An arginine stood out on the mostly helical binding site, set among acidic residues and next to a small patch of nonpolar side chains. The target was a LexA repressor DNA-binding domain-containing protein from Hyphomicrobiales, and the binder was a nanobody (VHH).

Target sequence: MTGGLTHQQADTLRFIQAFITESGGAGPSYDEIKDALGLASKSGVNRLLKALEERGRIRRLPHRARAIEIIRGV

Starting nanobody: QVQLQESGGGLVQAGGSLRLSCAASGRTSGIFAMGWYRQAPGKERELVATILSDGSLIYADSVRGRFTIARDNAKNTVYLQMNSLNPEDTAVYYCNAWRRGDSSNGAAQYWGQGTQVTVSS

Backbone model:
């Protein structure tokens, strides 16, 4: 496991970080994450993001498009 | 607009190796991820490997340890070295690139036309 994450969870986090860096701060959409990770559905994306939230690695803001943030250590 | 051209596909015996290439042309500044996906008959397209602009590598579990992705920035080209091939690796392999958007937050994806890889037993 990578840093306490499964490989898929770690890959998701890396993609989110790269996207935010290159897009000027906006997070990827669920469709973009689905495509980037080769997942069959948005529900699989949601499950991955929930796992990352539960582990304190991302934050999602309700009611806001592209509102995924990476939680970094201090 | 980004154009992606794959090459290197073909027929190979199980246990063999192939090296795929994907050259990007057009508006290549702003590409932040390049990689490979594959689709076998009757299956959904799946990620194989991606290389990110910071050098991070993403691999599907099914190819980890057997496939290696690398990038030649001077040529805007990515390579997929595929070793220890088995019949389950048979698929059309597509190059993919992500480029940052021009005027708003976001990104665009680009796809190649695909190159066939066939692994015989």
């Amino acid at each position: 496991m990578t840093g306490g994450l499964t490989h898929q969870q770690a890959d998701t986090l890396r993609f989110i970080q790269a996207f935010i860096t290159e897009s000027g701060g906006a997070g990827p959409s669920y469709d973009e994450i689905k495509d980037a990770l080769g997942l069959a559905s948005k529900s699989g994306v949601n499950r991955l993001l929930k796992a990352l939230e539960e582990r304190g690695r991302i934050r999602r803001l309700p009611h806001r498009a592209r509102a995924i943030e990476i939680i970094r250590g201090v | 607009q980004v154009q992606l051209q794959e090459s290197g596909g073909g027929l190979v015996q199980a246990g063999g190796s192939l090296r795929l290439s994907c050259a990007a042309s057009g508006r290549t500044s702003g590409i932040f991820a390049m990689g490979w996906y594959r689709q076998a008959p009757g299956k959904e397209r799946e990620l194989v490997a991606t290389i990110l602009s910071d050098g991070s590598l993403i691999y599907a579990d099914s190819v980890r340890g057997r496939f290696t992705i690398a990038r030649d920035n001077a040529k805007n080209t990515v390579y997929l070295q595929m070793n220890s091939l088995n019949p389950e690796d048979t698929a059309v392999y597509y190059c993919n690139a992500w480029r940052r958007g021009d005027s708003s937050n976001g990104a665009a994806q680009y796809w190649g036309q695909g190159t066939q890889v066939t692994v015989s037993s």

All structures and binding effects described here came from computation rather than measurement. Numbering runs sequentially along each chain and follows no antibody scheme. Every mutation was in the nanobody, and each candidate was built from and compared with the current lead, initially the starting design.

## Candidate 1: L52F + I58V

Both mutations lay in CDR2, where L52 had rested against target R14 and I58 against target D11. For binding to the target, the pair was predicted to be harmful and was dropped. F52 reached target R14, F15 and A18, while V58 touched D11 and R14. These broader contacts did not explain the decline.

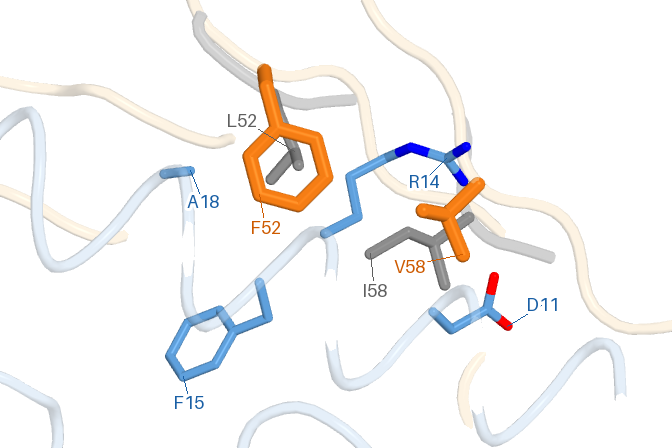
L52F + I58V beside target D11, R14, F15 and A18, with old side chains in gray, new ones in orange and target residues in blue. Here and below, any dashes link polar atoms that lie close in one sampled model; a bond that most other predictions lack is treated as absent in the text.

## Candidate 2: F32W

In CDR1, F32 had contacted target A18, F19 and E22. In a word, the prediction for F32W was better, and this candidate became the current lead. W32 kept those partners and added target F15, suggesting that the larger ring covered more of the nonpolar patch.

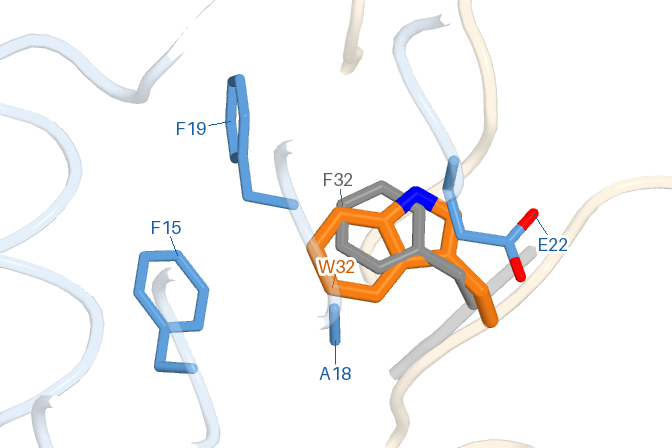
F32W with target F15, A18, F19 and E22.

## Candidate 3: S56N + G106V

S56 in CDR2 had only grazed target R14, and G106 in CDR3 had brushed target E22 and S23. What S56N + G106V did to predicted binding was strengthen it, and both were carried forward. N56 settled against target R14, V106 met target F19 and R66, and framework E44 gained contact with target A40. Fuller packing probably helped, although neither mutation was tested alone.

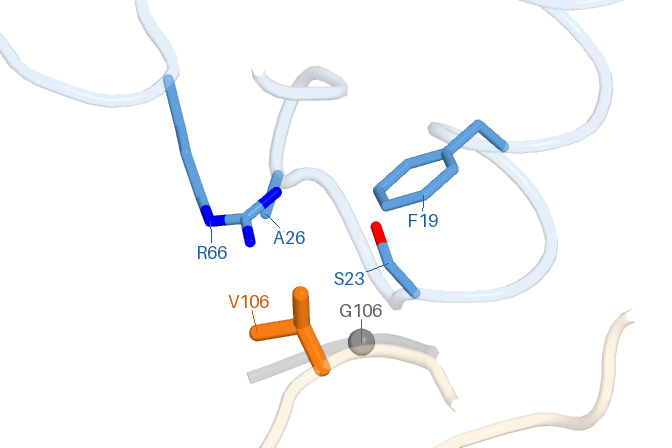
G106V with target F19, S23, A26 and R66.

## Candidate 4: R100Y + Q109R

In CDR3, R100 had formed a salt bridge with target E22, and Q109 a hydrogen bond with target D35. For modelled binding, R100Y + Q109R was very harmful, and the lead stood. No reliable complex emerged. Tyrosine could not preserve the charge pairing, a plausible cause, but Q109R may also have contributed.

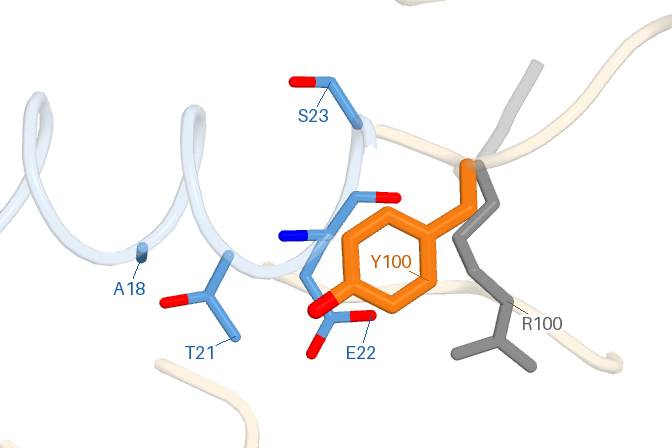
R100Y overlaid on the earlier design's pose, near target A18, T21, E22 and S23.

## Candidate 5: W98E

W98 in CDR3 had lain against target F15, F19 and E32. Put briefly, the computed result for W98E was far worse, and it was discarded. The variant could not be placed on the target with confidence. Glutamate presumably removed aromatic packing while bringing a negative charge near target E32.

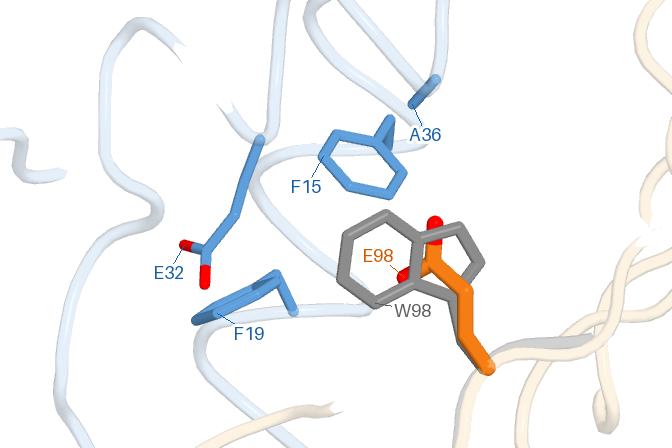
W98E overlaid on the earlier design's pose, near target F15, F19, E32 and A36.

## Candidate 6: L52R + I58F

In the current lead, CDR2 residue L52 touched target R14 and A18, and I58 touched target D11. The effect of L52R + I58F on predicted binding was to weaken it greatly, so neither was kept. The binding geometry was uncertain. Repulsion between R52 and target R14, crowding by F58, or both could have been responsible.

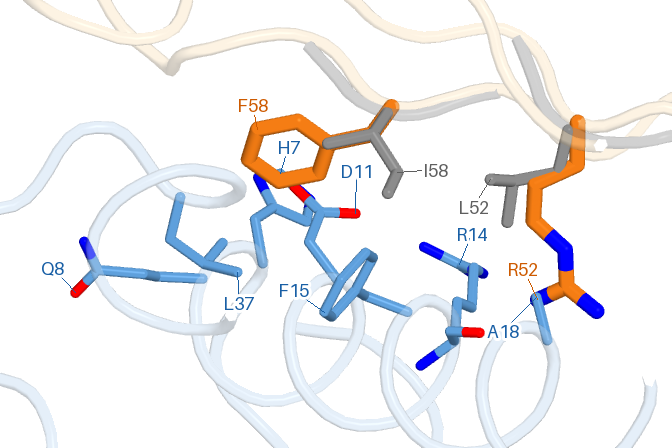
L52R + I58F overlaid on the earlier design's pose, near target residues including D11, R14, F15 and A18.

## Candidate 7: L52F + Y59A

L52 again started against target R14 and A18, while Y59, also in CDR2, had made only marginal contact with target D11. For binding to the target, L52F + Y59A was computed to be beneficial, and it became the current lead.

F52 lay on target F15 and A18, A59 made a backbone hydrogen bond to target D11, and I58 gained target R14. Binder N56 lost its packing on R14, and hydrogen bonds from binder S53 to target E22 and binder R64 to target H7 disappeared. The smaller residue at 59 may have let CDR2 sit differently. Since L52F had fared worse alongside I58V, the accompanying mutation evidently mattered.

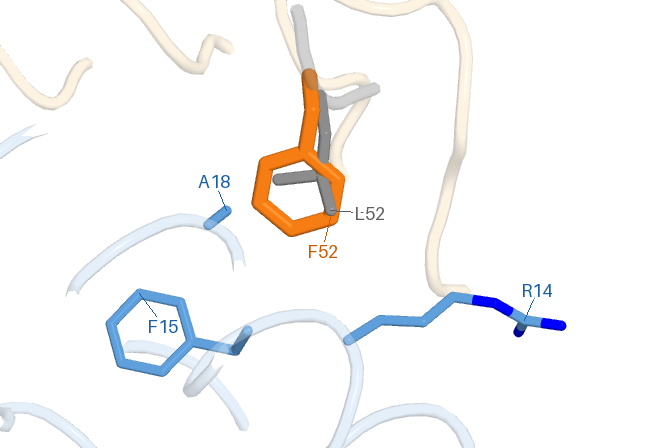
L52F with target R14, F15 and A18.

## Candidate 8: F52R

This mutation replaced the CDR2 ring that covered target F15 and A18. In short, F52R was predicted to be far worse, and F52 stayed. No dependable pose was found. Arginine was therefore unfavorable here even on its own, probably because it put a positive charge on a nonpolar surface beside target R14.

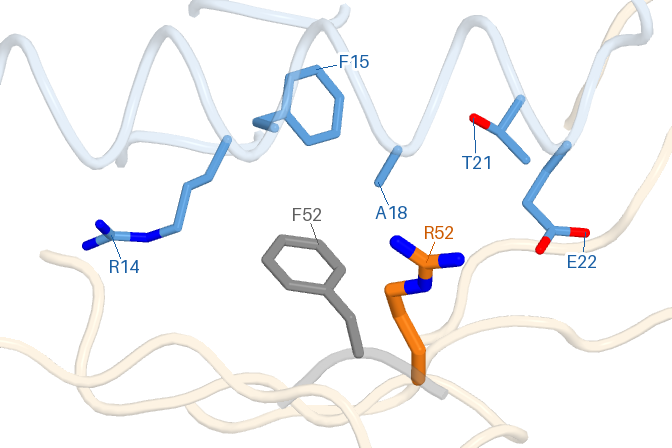
F52R with target R14, F15, A18, T21 and E22.

## Candidate 9: S53R + Q109M

S53 in CDR2 had scarcely reached target E22, while Q109 in CDR3 had touched and hydrogen-bonded to target D35. What S53R + Q109M did to modelled binding was leave it about as it was, and the lead was unchanged. R53 formed a salt bridge with target E22, M109 touched target D35 without the hydrogen bond, and F52 gained target R14. Gains and losses may have cancelled, or each may have mattered little.

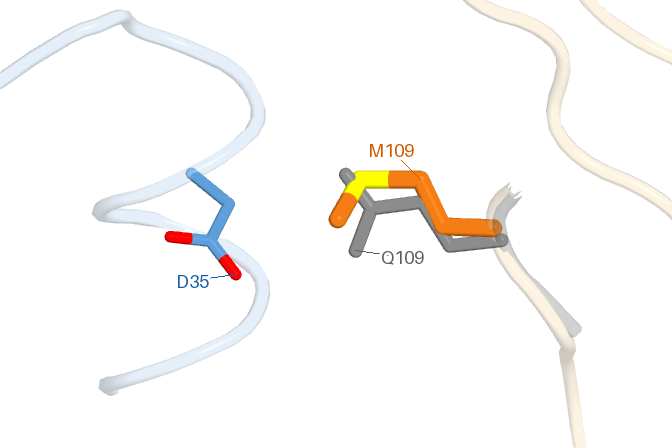
Q109M with target D35.

## Candidate 10: I58L

I58 in CDR2 had rested on target D11 and R14. For predicted binding, I58L was essentially inconsequential and was not adopted. Leucine kept both partners, suggesting that the position accepted either branching pattern in an aliphatic side chain of this size.

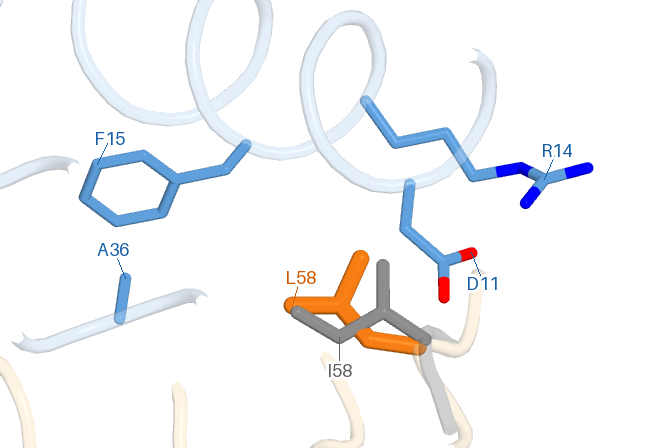
I58L with target D11, R14, F15 and A36.

## Candidate 11: F52Y + V106E

F52 in CDR2 had contacted target F15 and A18, and V106 in CDR3 had contacted target F19, A26 and R66. In a word, the computed outcome was worse, and the pair was set aside. Y52 kept the ring's partners and added target R14, whereas E106 merely grazed target S23. Lost valine packing was a likely cause, although a cost from the tyrosine hydroxyl could not be excluded.

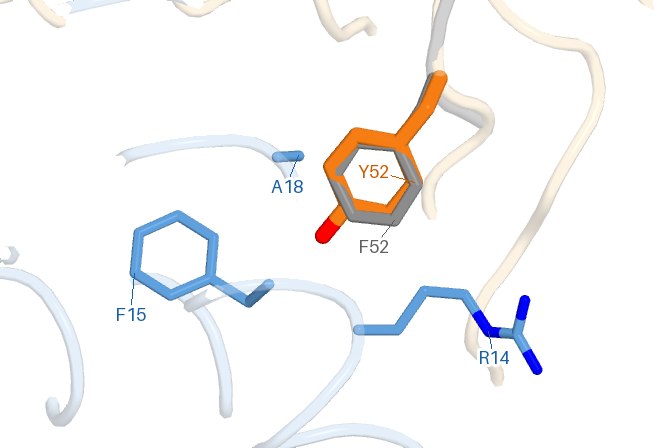
F52Y with target R14, F15 and A18.

## Candidate 12: I58E + R100N

I58 in CDR2 had lain against target D11 and R14, and R100 in CDR3 had paired with target E22. What I58E + R100N did to expected binding was weaken it sharply, so the lead was retained. The complex could not be modelled with confidence. A carboxylate near target D11 and the loss of the salt bridge were both plausible penalties.

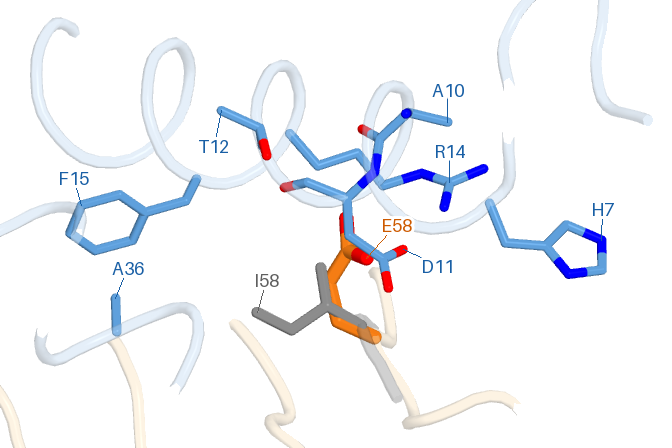
I58E overlaid on the earlier design's pose, near target residues including H7, D11, R14 and F15.

## Candidate 13: F52M

Methionine replaced the CDR2 phenylalanine that sat on target F15 and A18. For binding to the target, F52M was predicted to be of little consequence, and F52 remained. M52 touched target R14 and A18, while binder S53 regained its hydrogen bond to target E22 and binder N56 its contact with R14. A flexible nonpolar chain apparently could stand in for the ring.

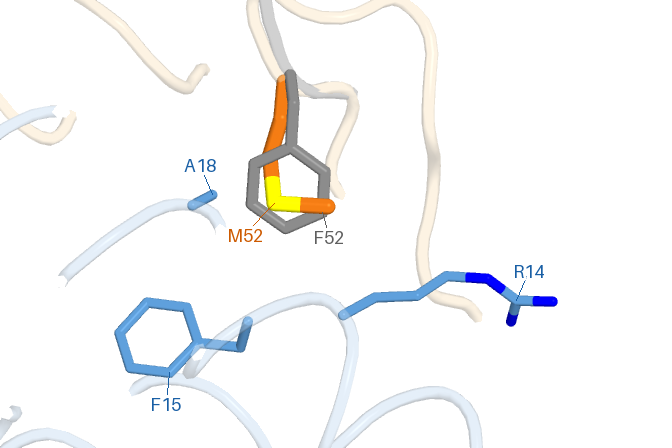
F52M with target R14, F15 and A18.

## Candidate 14: I58L + R100K

I58 had contacted target D11 and R14, and R100 had both packed against target E22 and formed a salt bridge with it. Summed up, the prediction for I58L + R100K was roughly neutral, and neither was carried forward. L58 touched only target D11, and K100 preserved the salt bridge. This suggested that positive charge mattered more at 100 than arginine's particular shape.

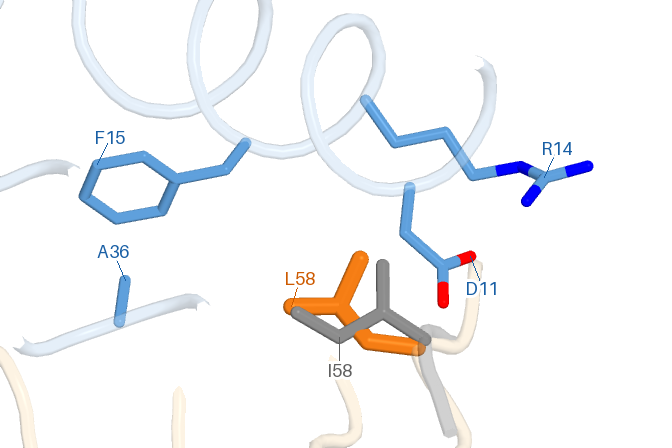
I58L beside target D11, R14, F15 and A36.

## Candidate 15: F52H + I58L

Within CDR2, F52 had covered target F15 and A18, and I58 had met target D11 and R14. The effect of F52H + I58L on computed binding was to weaken it severely, and the pair was rejected. No trustworthy arrangement was obtained. Because I58L alone had been neutral, histidine was the likelier cause, perhaps being too polar for this patch despite its aromatic ring.

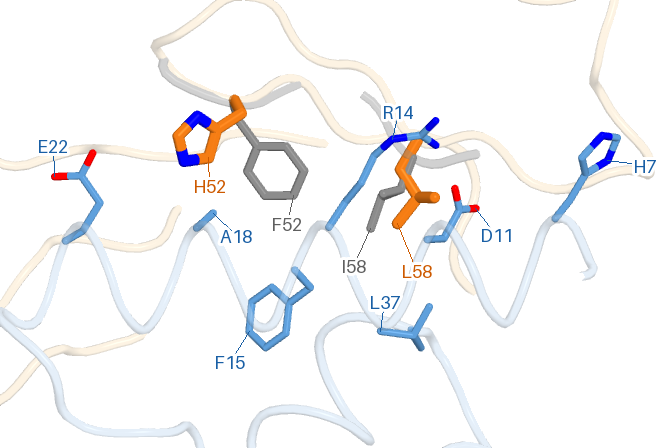
F52H + I58L overlaid on the earlier design's pose, near target residues including D11, R14, F15 and A18.

## Candidate 16: W32N

W32 in CDR1 had spanned target F15, A18, F19 and E22. For predicted binding, W32N was highly detrimental, and tryptophan was kept. The variant's placement was unresolved. A small polar amide probably could not replace the broad nonpolar face of the indole.

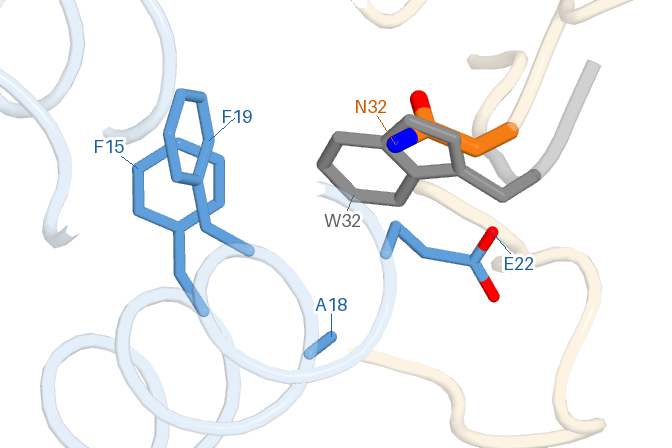
W32N with target F15, A18, F19 and E22.

## Candidate 17: W32F + F52Q

Binder W32 and F52 had shared target F15 and A18, with W32 also reaching F19 and E22. In brief, the modelled result for W32F + F52Q was far worse, and the lead held. There was no reliable pose to inspect. Reversing the earlier gain at 32 and adding a polar residue at 52 may both have reduced coverage of the same patch.

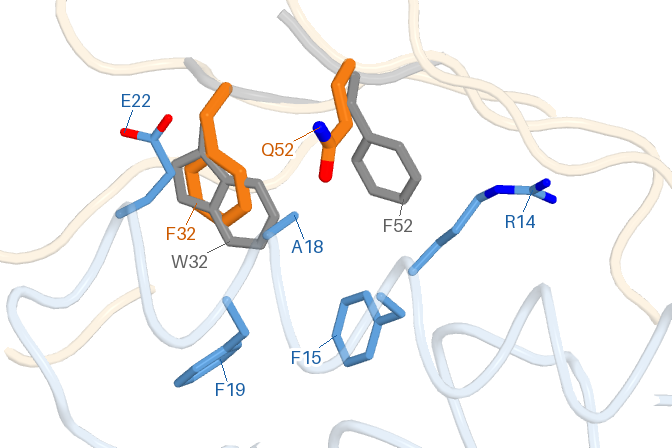
W32F + F52Q overlaid on the earlier design's pose, near target R14, F15, A18, F19 and E22.

## Final design and target preferences

Candidate 7 was the best design overall. It carried F32W + L52F + S56N + Y59A + G106V, had a confidently modelled interface, and was predicted to bind far better than the starting nanobody.

Final sequence: QVQLQESGGGLVQAGGSLRLSCAASGRTSGIWAMGWYRQAPGKERELVATIFSDGNLIAADSVRGRFTIARDNAKNTVYLQMNSLNPEDTAVYYCNAWRRGDSSNVAAQYWGQGTQVTVSS

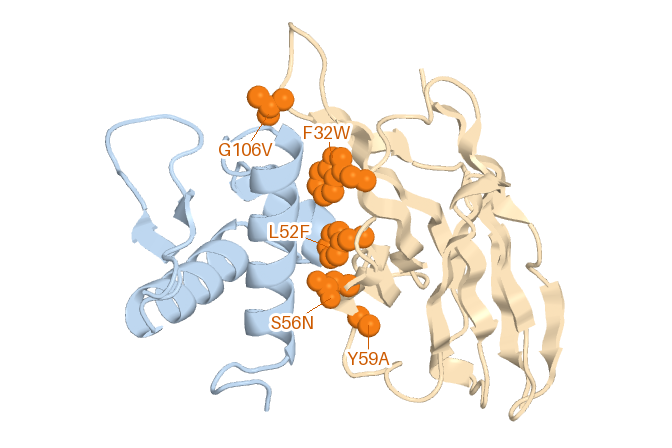
The final complex, with the target in pale blue, the binder in pale orange and side chains that differ from the start as orange spheres.

The predictions favored nonpolar coverage of target F15, A18 and F19. On the binder, that meant tryptophan at 32 and 98 and phenylalanine or methionine at 52. Valine at 106 appeared to extend this coverage, although it was only changed together with other positions.

Around the patch, the favored binders had arginine or lysine at 100 to pair with target E22, and isoleucine or leucine at 58 near target D11. Alanine at 59, introduced with F52, made a backbone hydrogen bond to that aspartate. Framework contacts, including binder Y37 with target A36 and binder R64 with target D11, were present but untested.

The predictions argued against trading either tryptophan for a small polar or acidic residue, and against arginine and probably other polar residues at 52. Less certainly, since the evidence came from paired mutations, they also disfavored glutamate at 58 or 106 and loss of the positive charge at 100.